The patch our nanobody covered on this target was a ridge with mixed chemistry. At its center ran a strand with D90, L91, V92 and F93, acidic at one end and greasy after that. R60 sat on a neighboring strand. Alongside lay helices offering E72, V75, T76, A79, A80, A83 and R84, and a loop through L86, P87 and S88 closed one edge. The protein was a putative pre-16S rRNA nuclease from an unclassified Acidobacteriota bacterium.

Target sequence: MSRILAVDWGERRIGLAVSDETRTLARPLPTLHVKGVREGQAGVAAQVVAQGAVRVVLGRPLHMDGRSSALEEKVTAFAAALARRLPSVDLVFWDERLTSVEAASMLRERGERVGRNKGRLDQVAAALLLQSYLDAGCP

Starting nanobody: QVQLVESGGGLVQAEGSLRLSCLVSGDMSKVIIMGWYRQAPGKQREFVARILRDGEAYYADSVRGRFTISKDNSKKTLYLQMGSLQPEDTAVYYCRLLRSNNYWGQGTQVTVSS

Predicted structure:
């Protein structure tokens, strides 16, 4: 099987995680710190190629009640741009409503300070997003 | 809200052909990708074909040269023309549309007998 890369998109920080080739376990990748949209698109595309991923899972930043967030339009625009850069790579949206909360909770349980570890939070959130997608059977 | 309804599946002999249709109800503006996926019994759902907004099409290696994806925006319909069908193509075929969300159809069964 082939690897899947998850993207927890943000305007200045982009969380990343990648699966193994059996699509069983997600592991985080270093967070991308970007100055603008084009740098983010190029950086994610480079990681997709470097990891040999054939599918990208994008988090949907919905409100906890399921309503669209203010970021949804920006994530959709990012997805469209990524599809043009990587036309042979599959794109999927996946629900991320709880991943940042879960990531922060997991870091606190391990004694880590969330406010000073935003990169670690992004990494954990991206890994949780991907793991939930893998556990659901990669729909 | 977008809904997808597949049709055109059925039983066909090896080397035969089928044409699947996927009718889209609802707003198609800002569609990024439309595509077909399939799931054989006991296997994970796999990519078959996709078509981008500009009409560029991409295929899984296993179906390249045998299947053709197309769309008719005026009829809000996505097609999959399947030729040279083999028993390995037996699966439930799902239509998929990527916009602001994932939209999946309920699937149509294709069974290829030897």
């Amino acid at each position: 099987m082939s690897r899947i890369l998850a993207v927890d998109w943000g305007e200045r920080r982009i969380g990343l995680a990648v699966s193994d080739e059996t699509r069983t376990l997600a592991r985080p990748l270093p967070t991308l710190h970007v100055k603008g949209v084009r740098e983010g698109q190029a950086g994610v595309a480079a990681q997709v190629v470097a990891q040999g991923a054939v599918r990208v899972v994008l988090g949907r930043p919905l409100h906890m009640d399921g309503r669209s967030s203010a970021l949804e339009e920006k994530v959709t625009a990012f997805a469209a741009a990524l599809a043009r850069r990587l036309p042979s790579v599959d794109l999927v949206f996946w629900d991320e409503r709880l991943t940042s909360v879960e990531a922060a909770s997991m870091l606190r349980e391990r004694g880590e300070r969330v406010g000073r570890n935003k990169g670690r939070l992004d990494q954990v959130a991206a890994a949780l997003l991907l793991q939930s997608y893998l556990d659901a059977g990669c729909p | 809200q977008v809904q997808l309804v597949e049709s055109g599946g059925g039983l066909v002999q090896a080397e035969g052909s089928l044409r699947l249709s996927c009718l889209v109800s609802g707003d198609m503006s800002k569609v990024i990708i439309m595509g077909w996926y399939r799931q054989a019994p006991g296997k994970q759902r796999e990519f078959v074909a996709r078509i981008l907004r500009d009409g560029e099409a991409y295929y899984a290696d296993s179906v390249r040269g045998r299947f053709t994806i197309s769309k008719d925006n005026s009829k809000k319909t996505l097609y999959l023309q399947m030729g040279s069908l083999q028993p390995e193509d037996t699966a439930v075929y799902y239509c998929r549309l990527l916009r602001s969300n994932n939209y999946w159809g309920q699937g149509t069964q294709v069974t290829v007998s030897s």

Residues are numbered sequentially along each chain, not by an antibody scheme. Every structure and every outcome here was computed, not measured, so real experiments could disagree.

In the starting model, CDR1 put I32 on A79 and A80. CDR2 brought R50 to D90, with L52 and Y58 against P87. CDR3 supplied most of the rest, from R96 through N102. Each round tried a substitution or two on the best design so far, which I'll call the baseline.

We began in CDR3 with S100G. The serine's backbone hydrogen-bonded to R60. Probably, S100G left the binder binding the target much less tightly, so the baseline stood. The model could no longer place the nanobody with confidence, leaving no new contacts to read. Glycine's extra flexibility may have loosened the loop.

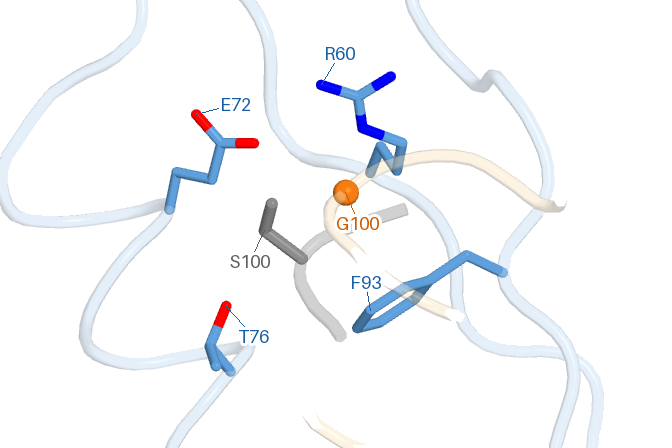
S100G in close-up, with the old side chain gray, the new one orange and target residues R60, E72, T76 and F93 blue. Dashes in these pictures mark polar contacts in a single prediction; only those that persist from model to model count as bonds in the text.

The next round paired Y58W in CDR2 with L98E in CDR3. Y58 had rested on P87 and S88, and L98 on L91 and F93. All told, the Y58W, L98E variant was predicted to bind the target far more weakly, and the baseline was kept. Again no trustworthy pose emerged. A charged glutamate facing greasy L91 and F93 is a likely problem, but the pair was never separated.

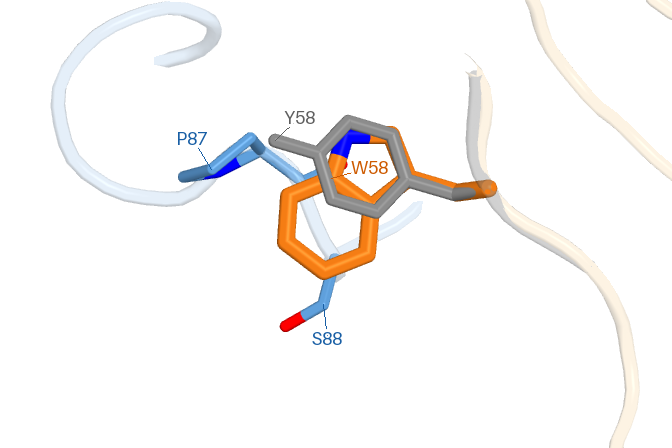
Y58W laid onto the earlier design's pose, near target residues P87 and S88.

Then came Y58F alone, which removed only the tyrosine's hydroxyl from that contact with P87 and S88. The substitution was predicted to render the binder neither more nor less potent at binding the target, and the baseline did not change. F58 still lay against P87, though S88 dropped out. The ring probably mattered more here than the hydroxyl.

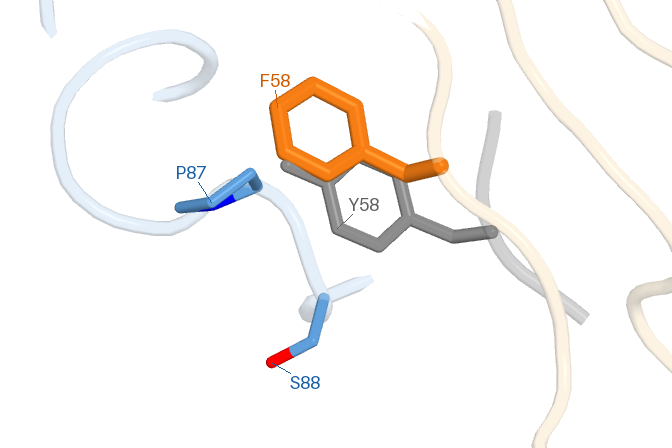
Y58F beside target residues P87 and S88.

In CDR3, N101S replaced an asparagine that both hydrogen-bonded to R60 and rested against it. Probably, N101S left the binder binding the target just as tightly, and we kept the baseline. S101 lost the hydrogen bond but still touched R60, which may have been enough.

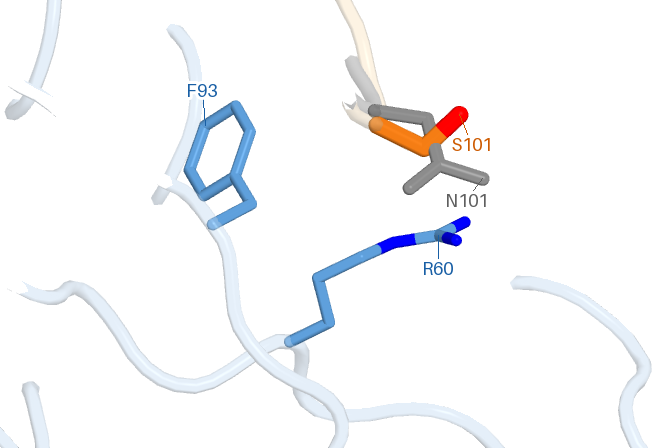
N101S beside target residues R60 and F93.

R96I was next. The arginine had formed a salt bridge with D90, hydrogen-bonded to the backbone of L91 and lain against V92. All told, the R96I variant was predicted to bind the target far more weakly, and the baseline held. No confident placement survived. Isoleucine has no charge to offer D90, the simplest explanation.

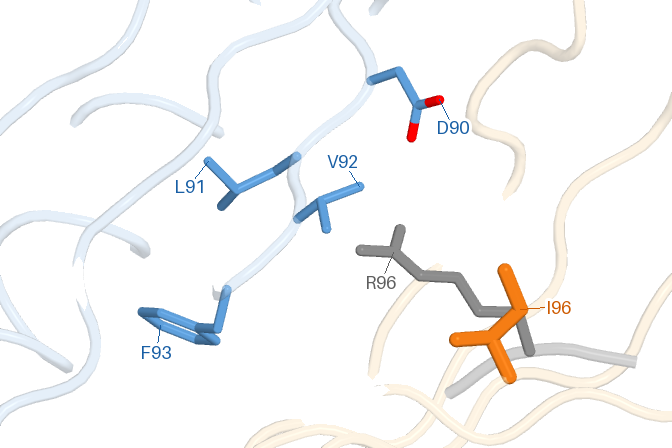
R96I with target residues D90, L91, V92 and F93.

The same position returned as R96K, together with N101H. The baseline had R96 on D90, L91 and V92, and N101 on R60. The pair was predicted to render the binder neither more nor less potent at binding the target, and the baseline remained. K96 kept the salt bridge with D90 but lost the other two contacts, while H101 hydrogen-bonded to R60 and D95. Keeping a positive charge opposite D90 probably helped the pair hold level.

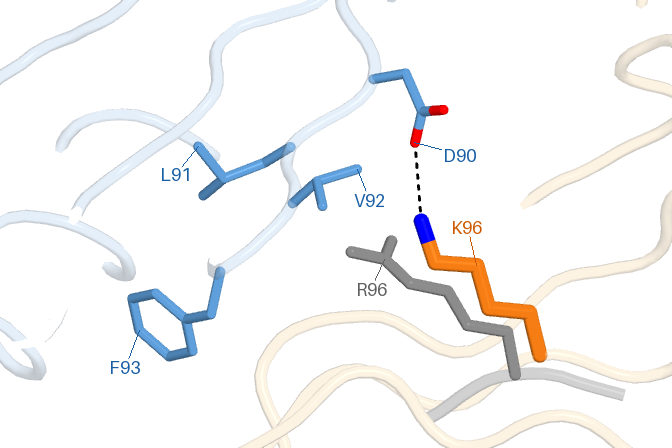
R96K with target residues D90, L91, V92 and F93.

N102Y changed the neighboring asparagine, which had touched V92 and hydrogen-bonded to the backbone of F93. Probably, N102Y left the binder binding the target much less tightly, so the baseline stayed put. The model gave no dependable pose. Tyrosine is far bulkier than asparagine and may not have fitted there.

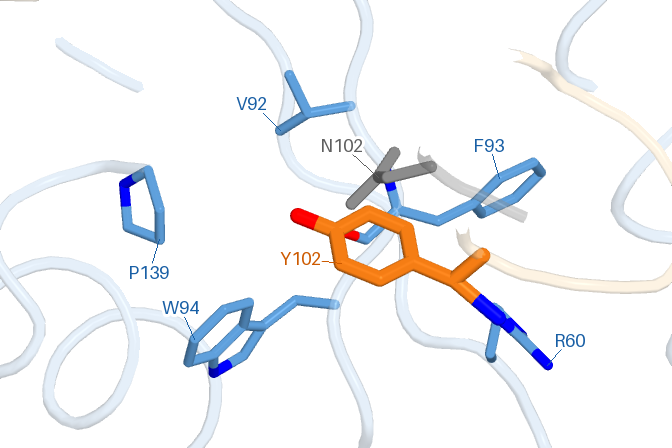
N102Y with target residues R60, V92, F93, W94 and P139.

Back in CDR2, Y58R swapped the ring over P87 and S88 for a long, charged chain. All told, the Y58R variant was predicted to bind the target far more weakly, and it was not carried forward. The pose was lost here too. Arginine gave up the aromatic ring and brought a charge to a proline surface, a plausible reason.

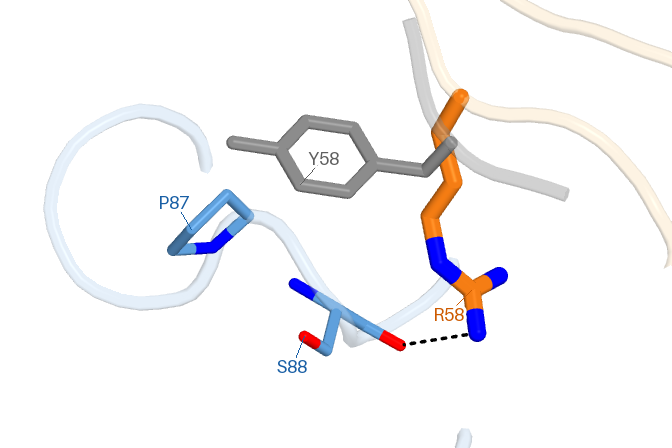
Y58R beside target residues P87 and S88.

The next round joined L52Y in CDR2 with S100I in CDR3. L52 had sat on P87, and the backbone of S100 had bonded to R60. The pair was predicted to render the binder neither more nor less potent at binding the target, so the baseline was unchanged. Y52 moved to A83 and R84, hydrogen-bonding to the backbone of A83, while I100 reached R60, E72 and F93. The contacts don't explain why so many new touches brought no net gain.

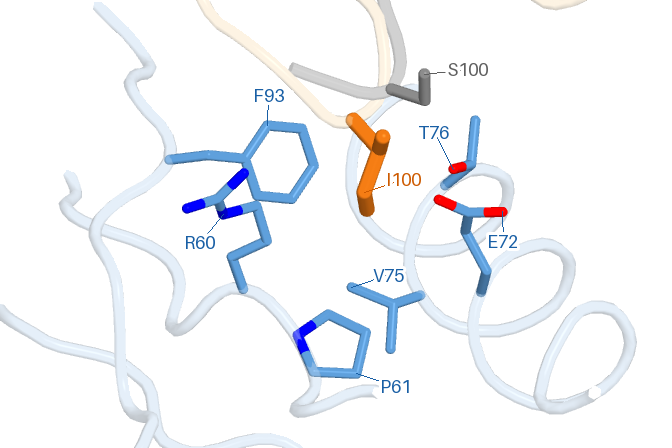
S100I with target residues R60, P61, E72, V75, T76 and F93.

S100W put a large aromatic at the spot where serine had offered only its backbone to R60. Probably, S100W left the binder binding the target more tightly, and it became the new baseline. W100 spread over R60, E72, V75 and F93, and L52 now touched R84. The broad ring likely covered surface that serine had left bare.

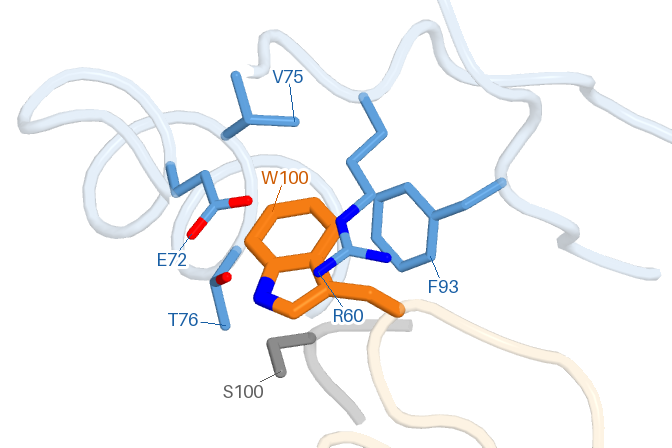
S100W with target residues R60, E72, V75, T76 and F93.

On that design, we tried I33F in CDR1 with E56I in CDR2. I33 had made only slight contact with A83 and L91, whereas E56 held a salt bridge with R84. All told, the I33F, E56I variant was predicted to bind the target more strongly, and both substitutions were carried forward. F33 settled on L91, while I56 had no steady partner. The larger ring may have outweighed the lost salt bridge, though the two were never tested apart.

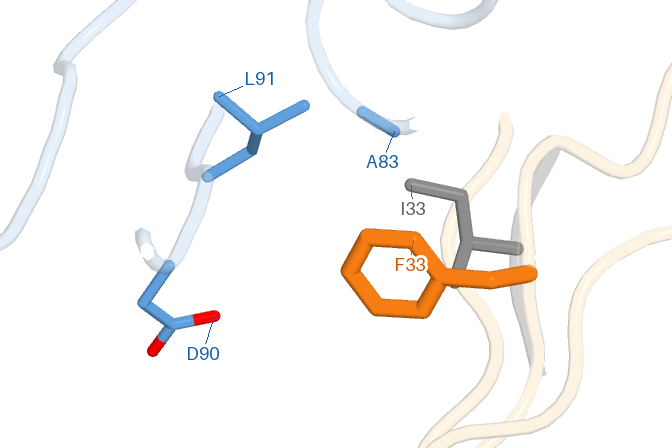
I33F with target residues A83, D90 and L91.

L98F then came with N101A, both in CDR3. L98 had covered L91 and F93, and N101 had hydrogen-bonded to R60. The pair was predicted to render the binder less potent at binding the target, and the baseline stood. F98 gained V92, and R50 picked up the backbone of V89, but A101 made only a faint contact with R60. Alanine cannot make the side-chain hydrogen bond, so it is the likelier culprit, though that is not proven.

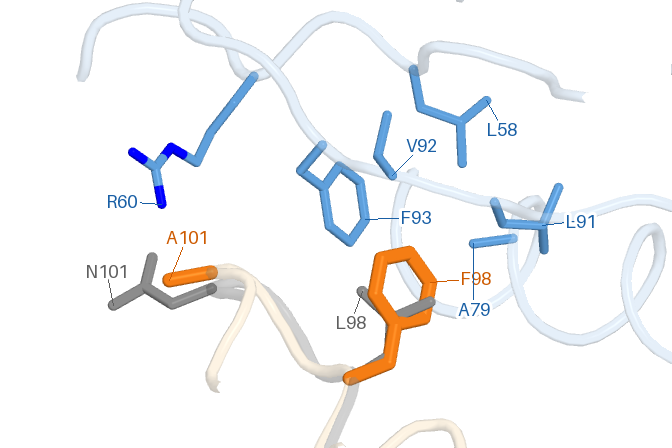
L98F and N101A with target residues L58, R60, A79, L91, V92 and F93.

I32V in CDR1 was paired with Y58K in CDR2. I32 had touched T76, A79, A80 and F93, and Y58 had touched P87. Probably, I32V and Y58K together left the binder binding the target much less tightly, so neither was kept. V32 lost T76, K58 still met P87, and R50 lost its salt bridge with D90. Valine's smaller side chain and the new charge at 58 may both have hurt.

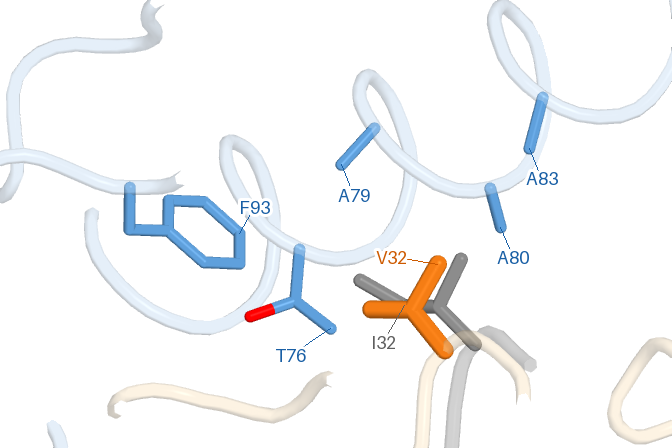
I32V with target residues T76, A79, A80, A83 and F93.

Y58Q came with W100D. Y58 had rested on P87, and W100 had covered R60, M64, E72, V75 and F93. All told, the Y58Q, W100D variant was predicted to bind the target no differently, and the baseline stayed. D100 kept only traces of contact with R60 and F93. Q58 held P87 and hydrogen-bonded to the backbone of A83, while R50 left D90 for A83 and the backbone of L86. Those new polar contacts may have offset the lost aromatic surface.

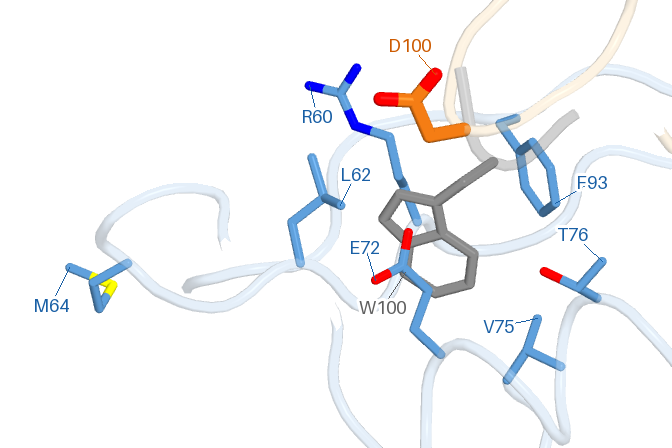
W100D with target residues R60, L62, M64, E72, V75, T76 and F93.

Y58H followed on its own, again replacing the tyrosine on P87. The substitution was predicted to render the binder more potent at binding the target, and it joined the baseline. H58 kept P87, F33 touched A83, and R50 gave up its salt bridge with D90 for hydrogen bonds to the backbones of A83 and L86. A smaller, still aromatic ring may have suited this edge better.

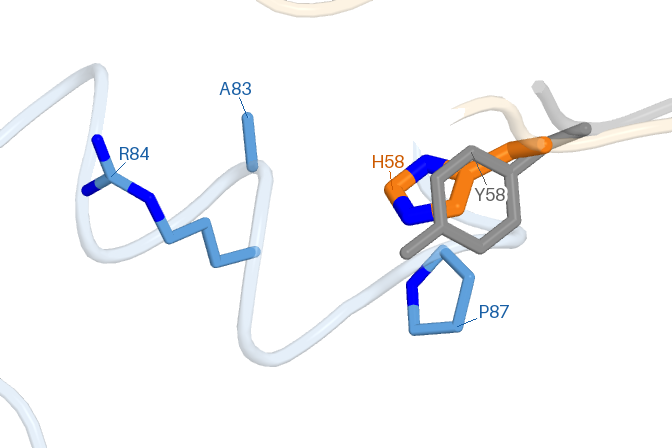
Y58H with target residues A83, R84 and P87.

D54E in CDR2 was combined with L98F in CDR3. D54 had a salt bridge with R84, and L98 lay on L91. Probably, D54E and L98F together left the binder binding the target more tightly, and both were carried forward. E54 kept the salt bridge, F98 spanned L91, V92 and F93, and Y37 now rested on D90. The larger ring on a greasy strand is a reasonable explanation, but the pair was not separated.

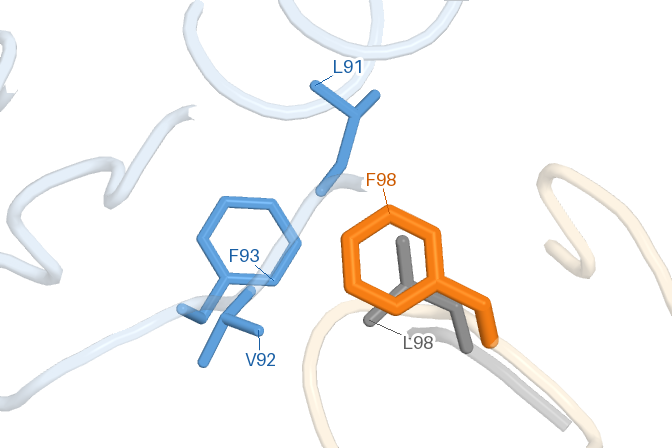
L98F with target residues L91, V92 and F93.

That left the best design overall, predicted to bind far better than the start and carrying I33F, D54E, E56I, Y58H, L98F and S100W: QVQLVESGGGLVQAEGSLRLSCLVSGDMSKVIFMGWYRQAPGKQREFVARILREGIAHYADSVRGRFTISKDNSKKTLYLQMGSLQPEDTAVYYCRLFRWNNYWGQGTQVTVSS

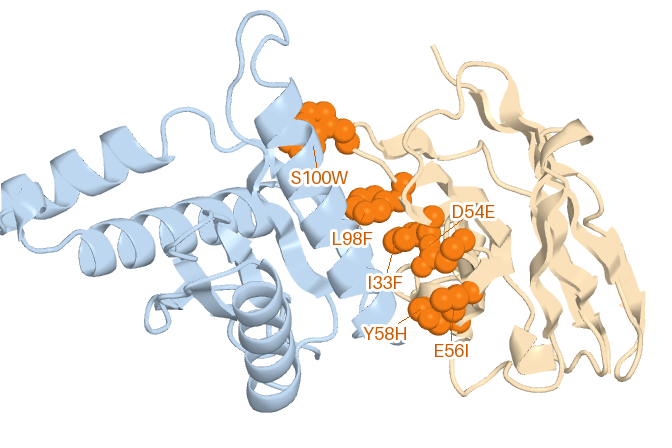
The whole complex, with the target pale blue, the binder pale orange and the side chains changed from the start shown as orange spheres.

So what did this target seem to want? Over L91, V92 and F93, the predictions favored a nonpolar side chain at 98. Phenylalanine did well there beside D54E but not beside N101A, so its own share is uncertain. At 33, phenylalanine came with a gain, shared with E56I.

Opposite D90, they favored a positive charge at 96: lysine was tolerated in a pair, isoleucine was not. R50 was more flexible, since one improved design gave up its D90 salt bridge for backbone hydrogen bonds nearby.

Around R60, E72, V75 and F93, tryptophan at 100 was the clearest single gain, and glycine there is best avoided. Aspartate held level only alongside Y58Q. At 101, a side chain that keeps touching R60 looked sufficient, and alanine looked risky.

Against P87, position 58 favored an uncharged or aromatic side chain, with histidine best. Arginine failed alone, and lysine failed in a pair. An acid at 54 suited R84. I would also leave N102 alone, and be wary of trimming I32.